Student: What is the target, and where is the antibody meant to sit?

Tutor: It is a UPF0033 domain-containing protein, or possibly one domain of it. The site spans several loops and neighboring parts of helices and strands. All structures and outcomes here are computer predictions of binding, not measurements.

Student: Here is the target: MTEKLDITGKVCPFCVLSVDQKLKTMQTGDTLTVLCDHGSAATGSIPEYAEMKGWKSSVKLIEHGLWEIIITKS

And here is the starting antibody Fv: VH: EVQLVQSGAEVKKPGSSVKVSCKASGGTFRDYVISWVRQAPGQGLEWMGGIDAEFGIANYAQKFQGRVTITADESTSTAYMELSSLRSEDTAVYYCARPVTGGDAIGIWGQGTLVTVSS VL: NFMLTQPHSVSESPGKTVTISCTRSSGSIGQSPFYWYQQRPGSAPTTVIYRDTKRPSGVPDRFSGSIDSSSNSASLTISGLKTEDEADYYCQSFDNSSSVYVFGGGTKLTVL

Here is the predicted structure of the unmutated complex.
Amino acid sequence: MTEKLDITGKVCPFCVLSVDQKLKTMQTGDTLTVLCDHGSAATGSIPEYAEMKGWKSSVKLIEHGLWEIIITKS
Amino acid sequence: EVQLVQSGAEVKKPGSSVKVSCKASGGTFRDYVISWVRQAPGQGLEWMGGIDAEFGIANYAQKFQGRVTITADESTSTAYMELSSLRSEDTAVYYCARPVTGGDAIGIWGQGTLVTVSS
Amino acid sequence: NFMLTQPHSVSESPGKTVTISCTRSSGSIGQSPFYWYQQRPGSAPTTVIYRDTKRPSGVPDRFSGSIDSSSNSASLTISGLKTEDEADYYCQSFDNSSSVYVFGGGTKLTVL
Repeated sequence: MTEKLDITGKVCPFCVLSVDQKLKTMQTGDTLTVLCDHGSAATGSIPEYAEMKGWKSSVKLIEHGLWEIIITKS
Repeated sequence: EVQLVQSGAEVKKPGSSVKVSCKASGGTFRDYVISWVRQAPGQGLEWMGGIDAEFGIANYAQKFQGRVTITADESTSTAYMELSSLRSEDTAVYYCARPVTGGDAIGIWGQGTLVTVSS
Repeated sequence: NFMLTQPHSVSESPGKTVTISCTRSSGSIGQSPFYWYQQRPGSAPTTVIYRDTKRPSGVPDRFSGSIDSSSNSASLTISGLKTEDEADYYCQSFDNSSSVYVFGGGTKLTVL
């Protein structure tokens, strides 16, 4: 299933913490779409979190200062 | 509309504590990151600390570490800042704010709370 | 830890354009979003720019924000300057290394 999480307005370390809390409620094979406006989290911390879990992620810049991160819980 | 309403002005003696409240209306409180910023007479804005209402975890500027406590009460949609061991240089207007936000209605500031510390 | 440096004051005539700079002392400006606040005398600050370039609802489109990576600075530009724009202006960002917010020192804008 695909779930959405809007973490715009959050800063480190709460961006990753919010993503982690949401993914803990999800099943293996589910996909989370994260909307994030904090560059260091969107392009660094969140993808690194997914990598540490062994999960796939992708990052897309939607517009200036706004990113979409897709994480597949595997 | 999102609004932040602060408690009223206070006059305090040196060595005492003050606790300022910041009640949020509109939106979902757990989504808020609330900052506390003060401004001494004729001076600029100084960040004191903030709290992530989702996690109830605060962080503080080093200058205020050990003297400031920031909390949030989700049931009343209210954040609090308590400053202890007051000195005359703590005389300032204290603001709560959501300077880090998502969406279009962003960066709401409370009206400010004047705290006067006098002997 | 970084500092944000703003000019102490700027002035310009009504109808003209002014730009207020905010230079980040260390680390890439792209690490965290920038915010701009307007504070009229005796009033609380209000947000005029968020996420580097965005205007909150109700802020006139003559206010604009920009980022210049080469100078590691943010800018607030006010075109069609009006007397009611006379205020103090603060930039603000977030320091990821210490998890604290950082304000610029403020810029007094005078409209003559």

How do we tell the residues apart?

Tutor: Antibody residues carry VH or VL, and all others are the target's. Numbering runs sequentially along each chain, without an antibody scheme.

Student: The first trial is VL Y101R, in CDR-L3, where the tyrosine only grazes the target's Val11. What happens?

Tutor: The calculation favors it, so it is kept. The arginine brushes Gly9 and Val11. Elsewhere, VL Arg51 gains a salt bridge to Asp37, while VL Thr53 loses contact with His64. The benefit may therefore be indirect.

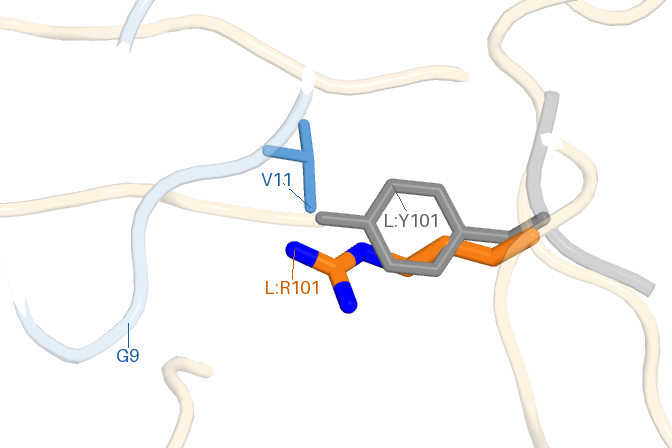
VL Y101R beside Gly9 and Val11, with the old side chain gray, the new one orange and target residues blue. These views use one predicted model apiece and draw its polar contacts as dashes; the text follows the consensus of the predictions, so the two can differ.

Student: Next, VH G102K joins VL Q31L/F94L/S99D. The glycine skims Thr8, the glutamine shares a backbone hydrogen bond with Ser40, the phenylalanine lies against Val11 and His38, and the serine just reaches Cys12.

Tutor: This comes out ahead in the prediction, and all four are carried forward. VL Asp99 contacts Val11 and hydrogen-bonds to His38, VL Leu31 rests on Gly39 and bonds backbone to backbone with it, and VL Leu94 retains Val11 and His38. VH Lys102 only brushes Asp6 and Thr8, while VL Ile29 gains a backbone hydrogen bond to His64. The new polar contacts may help, but no single mutation can be credited.

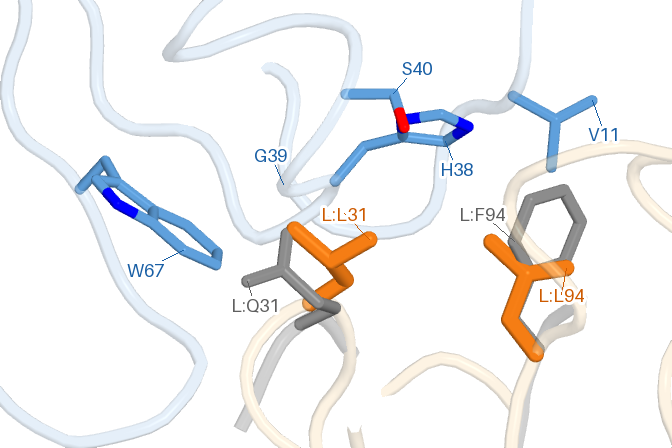
VL Q31L/F94L with Val11, His38, Gly39, Ser40 and Trp67, the old binder laid onto the new pose.

Student: What about VL D52S? That CDR-L2 aspartate sits against His64 and hydrogen-bonds to it.

Tutor: The modelled interaction gets stronger, making this the best design so far. Serine keeps the same contacts, and VL Asp99 gains a hydrogen bond to the Cys12 backbone. A small neutral hydroxyl seems sufficient beside His64.

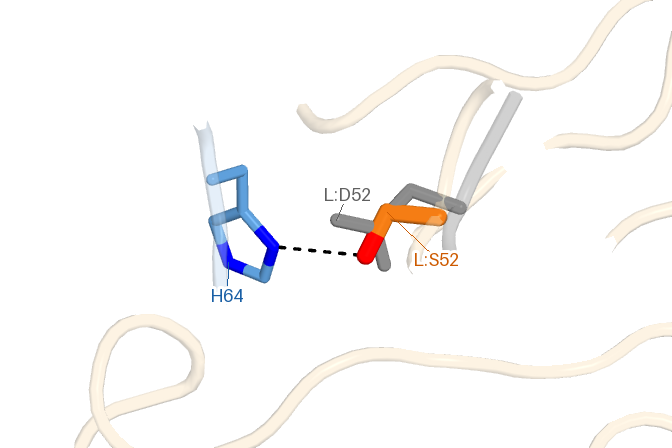
VL D52S beside the target's His64.

Student: VL K54R replaces a lysine that forms a salt bridge with Glu63. How does it fare?

Tutor: It is predicted to be neutral, so lysine stays. Arginine makes the same bridge, suggesting that either positive side chain serves.

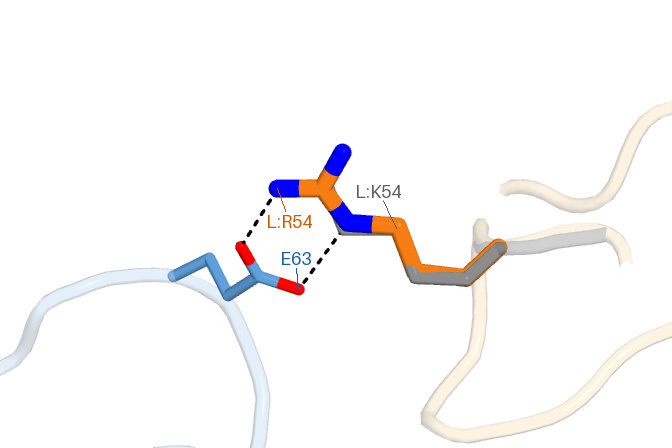
VL K54R beside the target's Glu63.

Student: Then comes VL I29L/P33Y/K54H/D99Y. The isoleucine's backbone bonds to His64, the proline rests on Asp37 and Gly65, the lysine pairs with Glu63, and the aspartate engages Val11, Cys12 and His38.

Tutor: The calculation strongly disfavors it, and it is dropped. No reliable pose emerges, so the new contacts are unknown. The tyrosines might crowd the interface, but that is a guess.

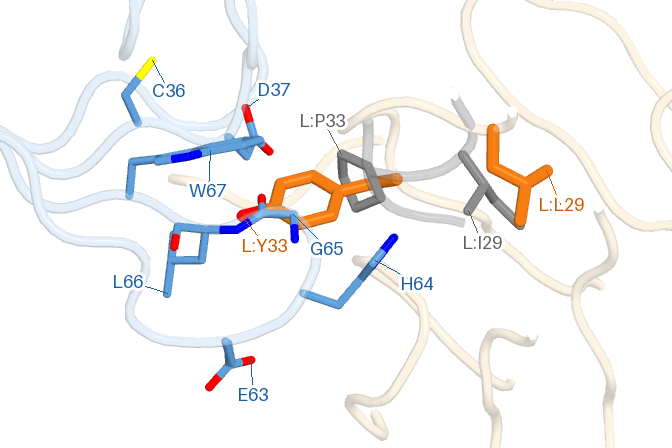
VL P33Y/I29L laid onto the earlier design's pose, near Cys36, Asp37 and Glu63 through Trp67.

Student: And VH G103R with VL L31F/D99S/V100Y? The glycine and valine have no lasting target contact, the leucine meets Gly39, and the aspartate touches Val11 and bonds to Cys12 and His38.

Tutor: It comes out behind in the prediction and is set aside. VL Phe31 preserves the Gly39 contacts, while the arginine and tyrosine find no stable partner. VL Ser99 touches Val11 without the aspartate's hydrogen bonds, a plausible cause that this trial doesn't isolate.

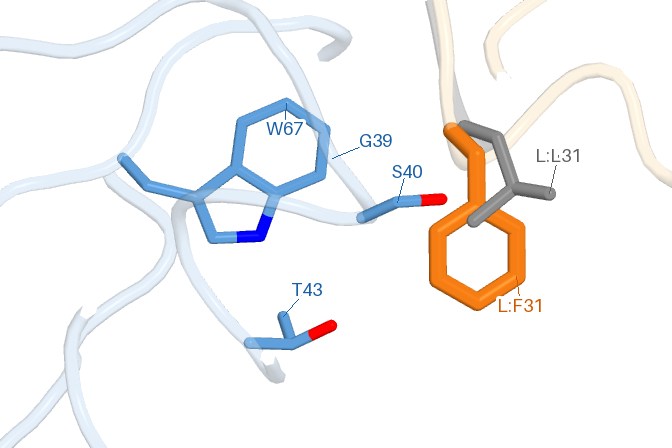
VL L31F with Gly39, Ser40, Thr43 and Trp67.

Student: VH I57M changes a CDR-H2 isoleucine lying against Phe14. What follows?

Tutor: The prediction is about level, and isoleucine stays. Methionine also covers Phe14, so either hydrophobic side chain seems to fit, although VH Val33 loses contact with Lys10 and VH Thr101 with Thr8.

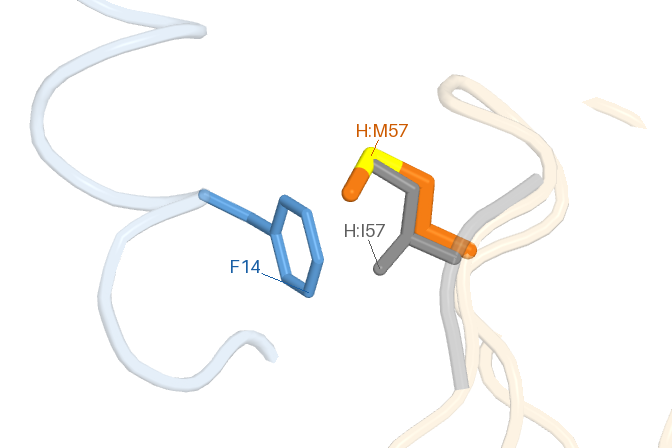
VH I57M beside the target's Phe14.

Student: What of VH Y32L, in CDR-H1? The tyrosine makes no consistent contact with the target.

Tutor: The calculation shows no real preference, so it isn't adopted. Leucine makes none either, which probably explains the indifference.

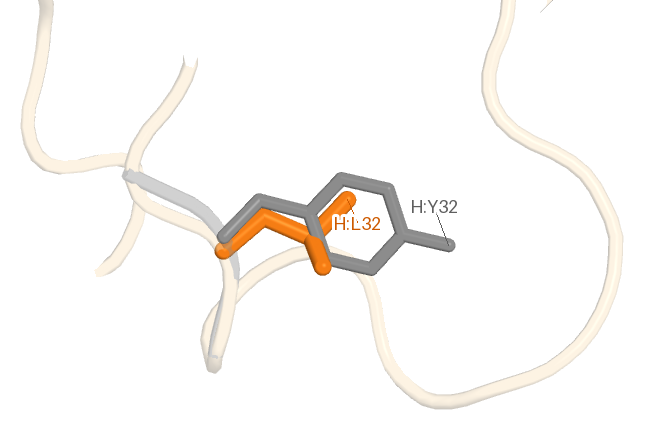
VH Y32L, with no target residue close enough to draw.

Student: Now take VH P99L/T101V/I106L with VL P33G. In VH, the proline grazes Gly9, the threonine rests on Thr8, and the isoleucine has no regular target partner. The VL proline lies against Asp37 and Gly65.

Tutor: Together they are predicted to be neutral and aren't kept. None of the new VH residues holds a target contact, and VL Gly33 only skims His64 and Gly65. However, VH Val100 settles against Gly9 and VL Lys54 against Glu63, perhaps offsetting the losses.

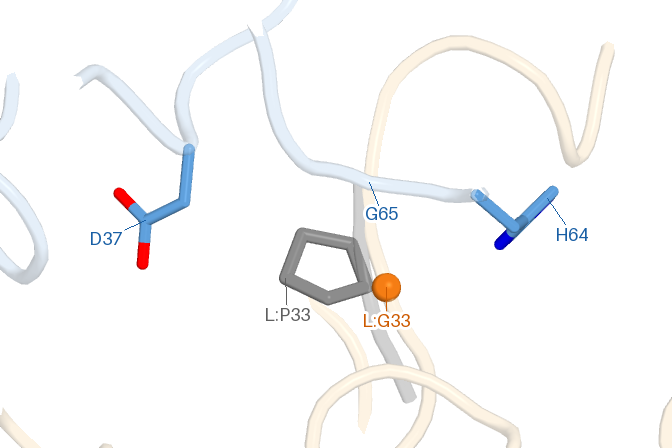
VL P33G with Asp37, His64 and Gly65.

Student: VH F55L replaces a phenylalanine lying across Phe14, Leu17 and Gln21 on a target helix. What is the result?

Tutor: The modelled interaction gets much weaker, so phenylalanine stays. Leucine reaches Phe14 and Leu17 but misses Gln21, and VH Glu54 loses its hydrogen bond to Ser18. Being hydrophobic seems insufficient here: the broad ring probably covers more helix and steadies its neighbor.

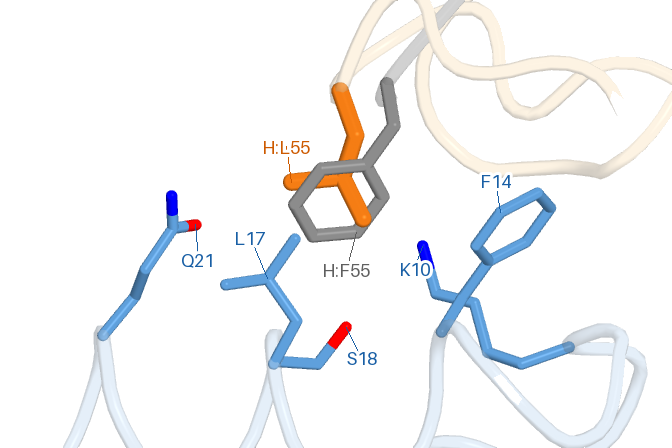
VH F55L with Lys10, Phe14, Leu17, Ser18 and Gln21.

Student: How about VL D99V? The aspartate touches Val11 and hydrogen-bonds to His38 and the Cys12 backbone.

Tutor: It falls far behind in the prediction and is discarded. Valine simply leans on Cys12, as its side chain cannot hydrogen-bond. VL Asn96 also loses its bonds to Gly39 and Ser40, suggesting that the aspartate supports a wider polar network in CDR-L3.

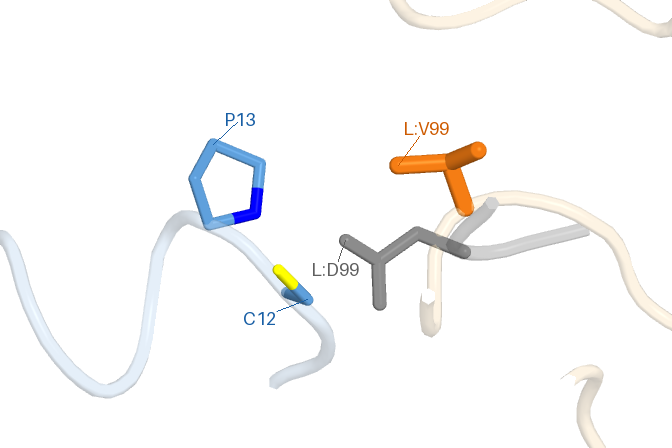
VL D99V with Cys12 and Pro13, the old binder laid onto the new pose.

Student: VH F55P returns to the ring that meets Phe14, Leu17 and Gln21. What does proline do?

Tutor: It is predicted to be highly deleterious and is dropped. Proline touches only Phe14. VH Asp52 loses its contact with Phe14, and VH Glu54 loses its salt bridge to Lys10 and its bond to Ser18. Besides covering less surface, proline may distort the loop by constraining its backbone.

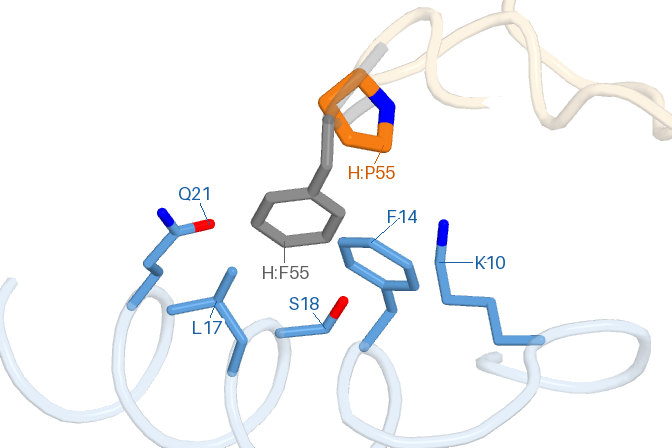
VH F55P with Lys10, Phe14, Leu17, Ser18 and Gln21.

Student: Next is VH T101I with VL L31E/S52D/D99S. The threonine contacts Thr8, the leucine Gly39, the serine His64, and the aspartate Val11, Cys12 and His38.

Tutor: This set is heavily disfavored by the calculation and isn't kept. VH Ile101 only grazes Thr8, VL Glu31 retains just the backbone bond to Gly39, and VL Asp52 still engages His64. VL Ser99 keeps Val11 and Cys12 but loses His38, while VL Asn96 loses its bonds to the Gly39 and Ser40 backbones. These losses may add to the cost of reversing the favored VL D52S.

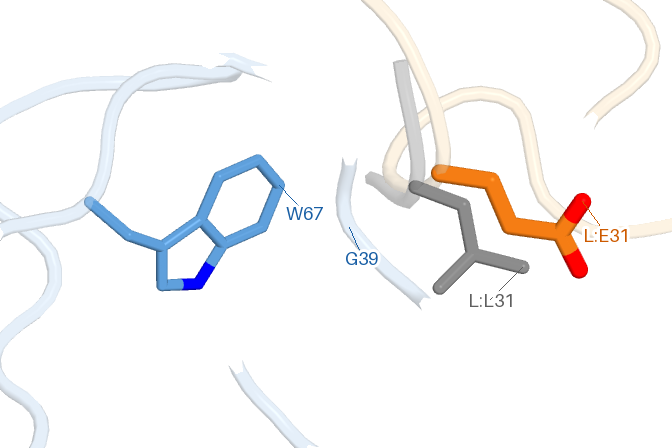
VL L31E with Gly39 and Trp67.

Student: And VL L31V alone? The leucine rests on Gly39, and their backbones share a hydrogen bond.

Tutor: The modelled interaction hardly changes, and leucine stays. Valine gives up the packing but keeps the bond, so the backbone may matter more here than the side chain.

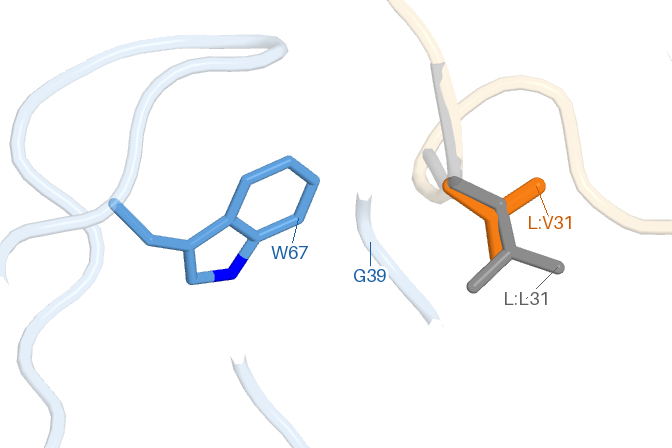
VL L31V with Gly39 and Trp67.

Student: VL D99F puts a ring in place of the aspartate that meets Val11, Cys12 and His38. How does that compare?

Tutor: The prediction puts it far behind the best design so far, and it is rejected. Phenylalanine lies against Cys12 without the hydrogen bonds, and VL Asn96 loses its hold on His38 and its bond to Gly39. As with valine, hydrophobic contact seems a poor substitute for the polar network.

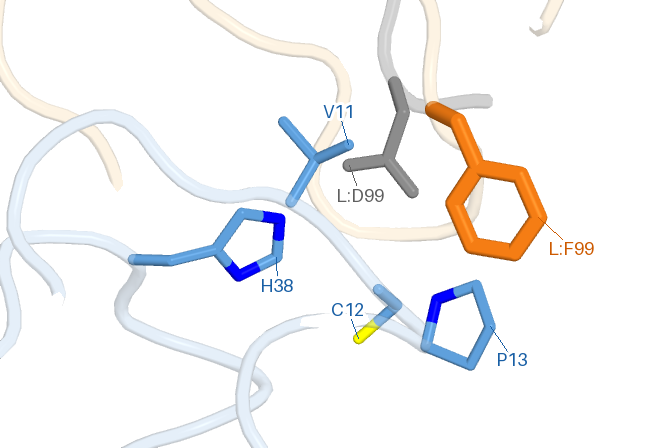
VL D99F with Val11, Cys12, Pro13 and His38.

Student: Consider VH F55Y with VL I29T/L94Y/D99S. The phenylalanine covers Phe14, Leu17 and Gln21, the isoleucine's backbone bonds to His64, the leucine contacts Val11 and His38, and the aspartate engages Val11, Cys12 and His38.

Tutor: Predicted binding is much weaker, so none is kept. VH Tyr55 retains its packing and adds hydrogen bonds to Ser18 and Gln21, VL Thr29 keeps the His64 bond, and VL Tyr94 trades Val11 for bonds to the Asp37 and His38 backbones. But VL Ser99 touches only Val11, VH Glu54 loses Ser18, and some packing on Lys10 and Asp37 disappears. The new bonds apparently don't repay the losses, though the blame can't be apportioned.

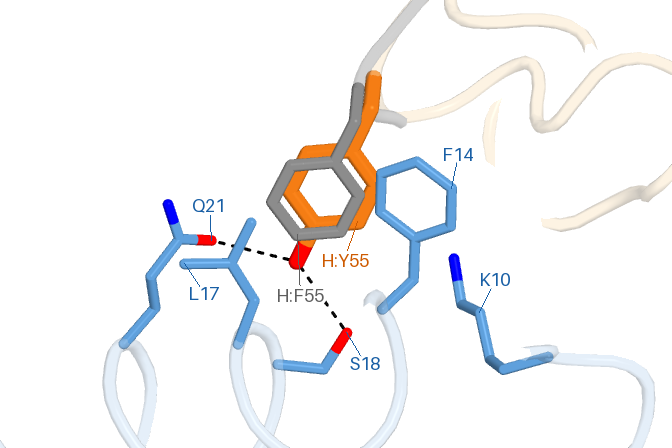
VH F55Y with Lys10, Phe14, Leu17, Ser18 and Gln21.

Student: What about VH F55M with VL Y35K/K54Q/N96L? The phenylalanine spans Phe14, Leu17 and Gln21, the tyrosine brushes Asp37, the lysine pairs with Glu63, and the asparagine hydrogen-bonds to His38, Gly39 and Ser40.

Tutor: The combination is predicted to be strongly deleterious and is dropped. Its placement is too uncertain to read contacts from. Removing an aromatic ring, a salt-bridging charge and a hydrogen-bonding amide together could undermine several parts of the interface.

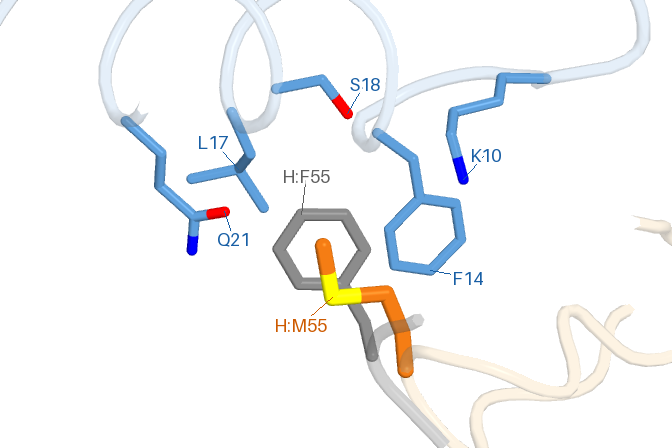
VH F55M with Lys10, Phe14, Leu17, Ser18 and Gln21.

Student: And VL D99N, again at the aspartate that touches Val11 and bonds to Cys12 and His38?

Tutor: It comes out about even in the prediction, so aspartate stays. Asparagine has a similar shape and reproduces those contacts. Given the valine and phenylalanine results, hydrogen-bonding geometry probably matters more here than negative charge.

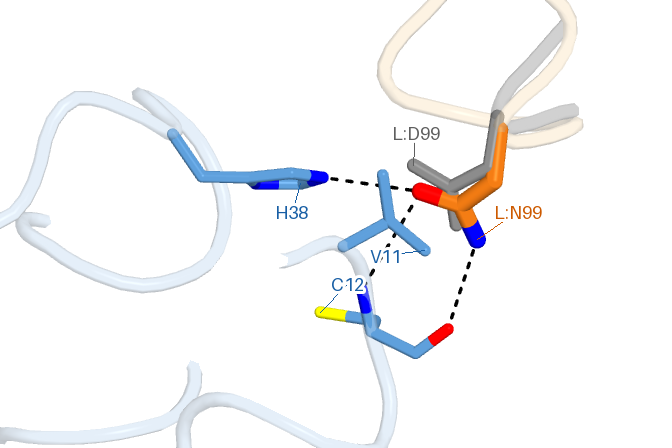
VL D99N with Val11, Cys12 and His38.

Student: Which design is best overall?

Tutor: The one from the third trial, carrying VH G102K and VL Q31L/D52S/F94L/S99D/Y101R. It comes out far ahead of the start in the prediction, with a confidently modelled interface.

Its sequence is: VH: EVQLVQSGAEVKKPGSSVKVSCKASGGTFRDYVISWVRQAPGQGLEWMGGIDAEFGIANYAQKFQGRVTITADESTSTAYMELSSLRSEDTAVYYCARPVTKGDAIGIWGQGTLVTVSS VL: NFMLTQPHSVSESPGKTVTISCTRSSGSIGLSPFYWYQQRPGSAPTTVIYRSTKRPSGVPDRFSGSIDSSSNSASLTISGLKTEDEADYYCQSLDNSSDVRVFGGGTKLTVL

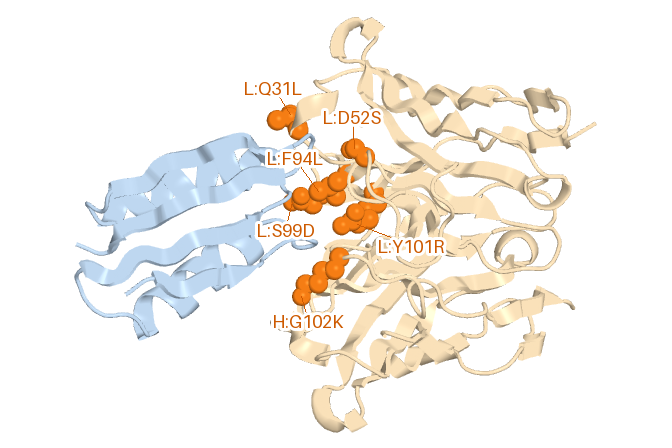
The whole final complex, with the target pale blue, the binder pale orange and side chains that differ from the start as orange spheres.

Student: So what does this target want from a binder?

Tutor: The predictions favor two main anchors. One is phenylalanine at VH 55, spread over Phe14, Leu17 and Gln21. It is flanked by isoleucine or methionine at VH 57, and by VH Asp52 and VH Glu54 pairing with Lys10. The other is polar: aspartate or asparagine at VL 99, bonding to His38 and the Cys12 backbone, alongside VL Asn96 reaching His38, Gly39 and Ser40.

Around these, the calculation favors serine over aspartate at VL 52 and arginine over tyrosine at VL 101. It accepts lysine or arginine at VL 54, facing Glu63, and leucine or valine at VL 31, where the backbone meets Gly39. The predictions argue against leucine or proline at VH 55 and against hydrophobic side chains at VL 99, each of which also costs a neighbor its hydrogen bonds. Serine at VL 99 is suspect too, although it is only compared amid other mutations.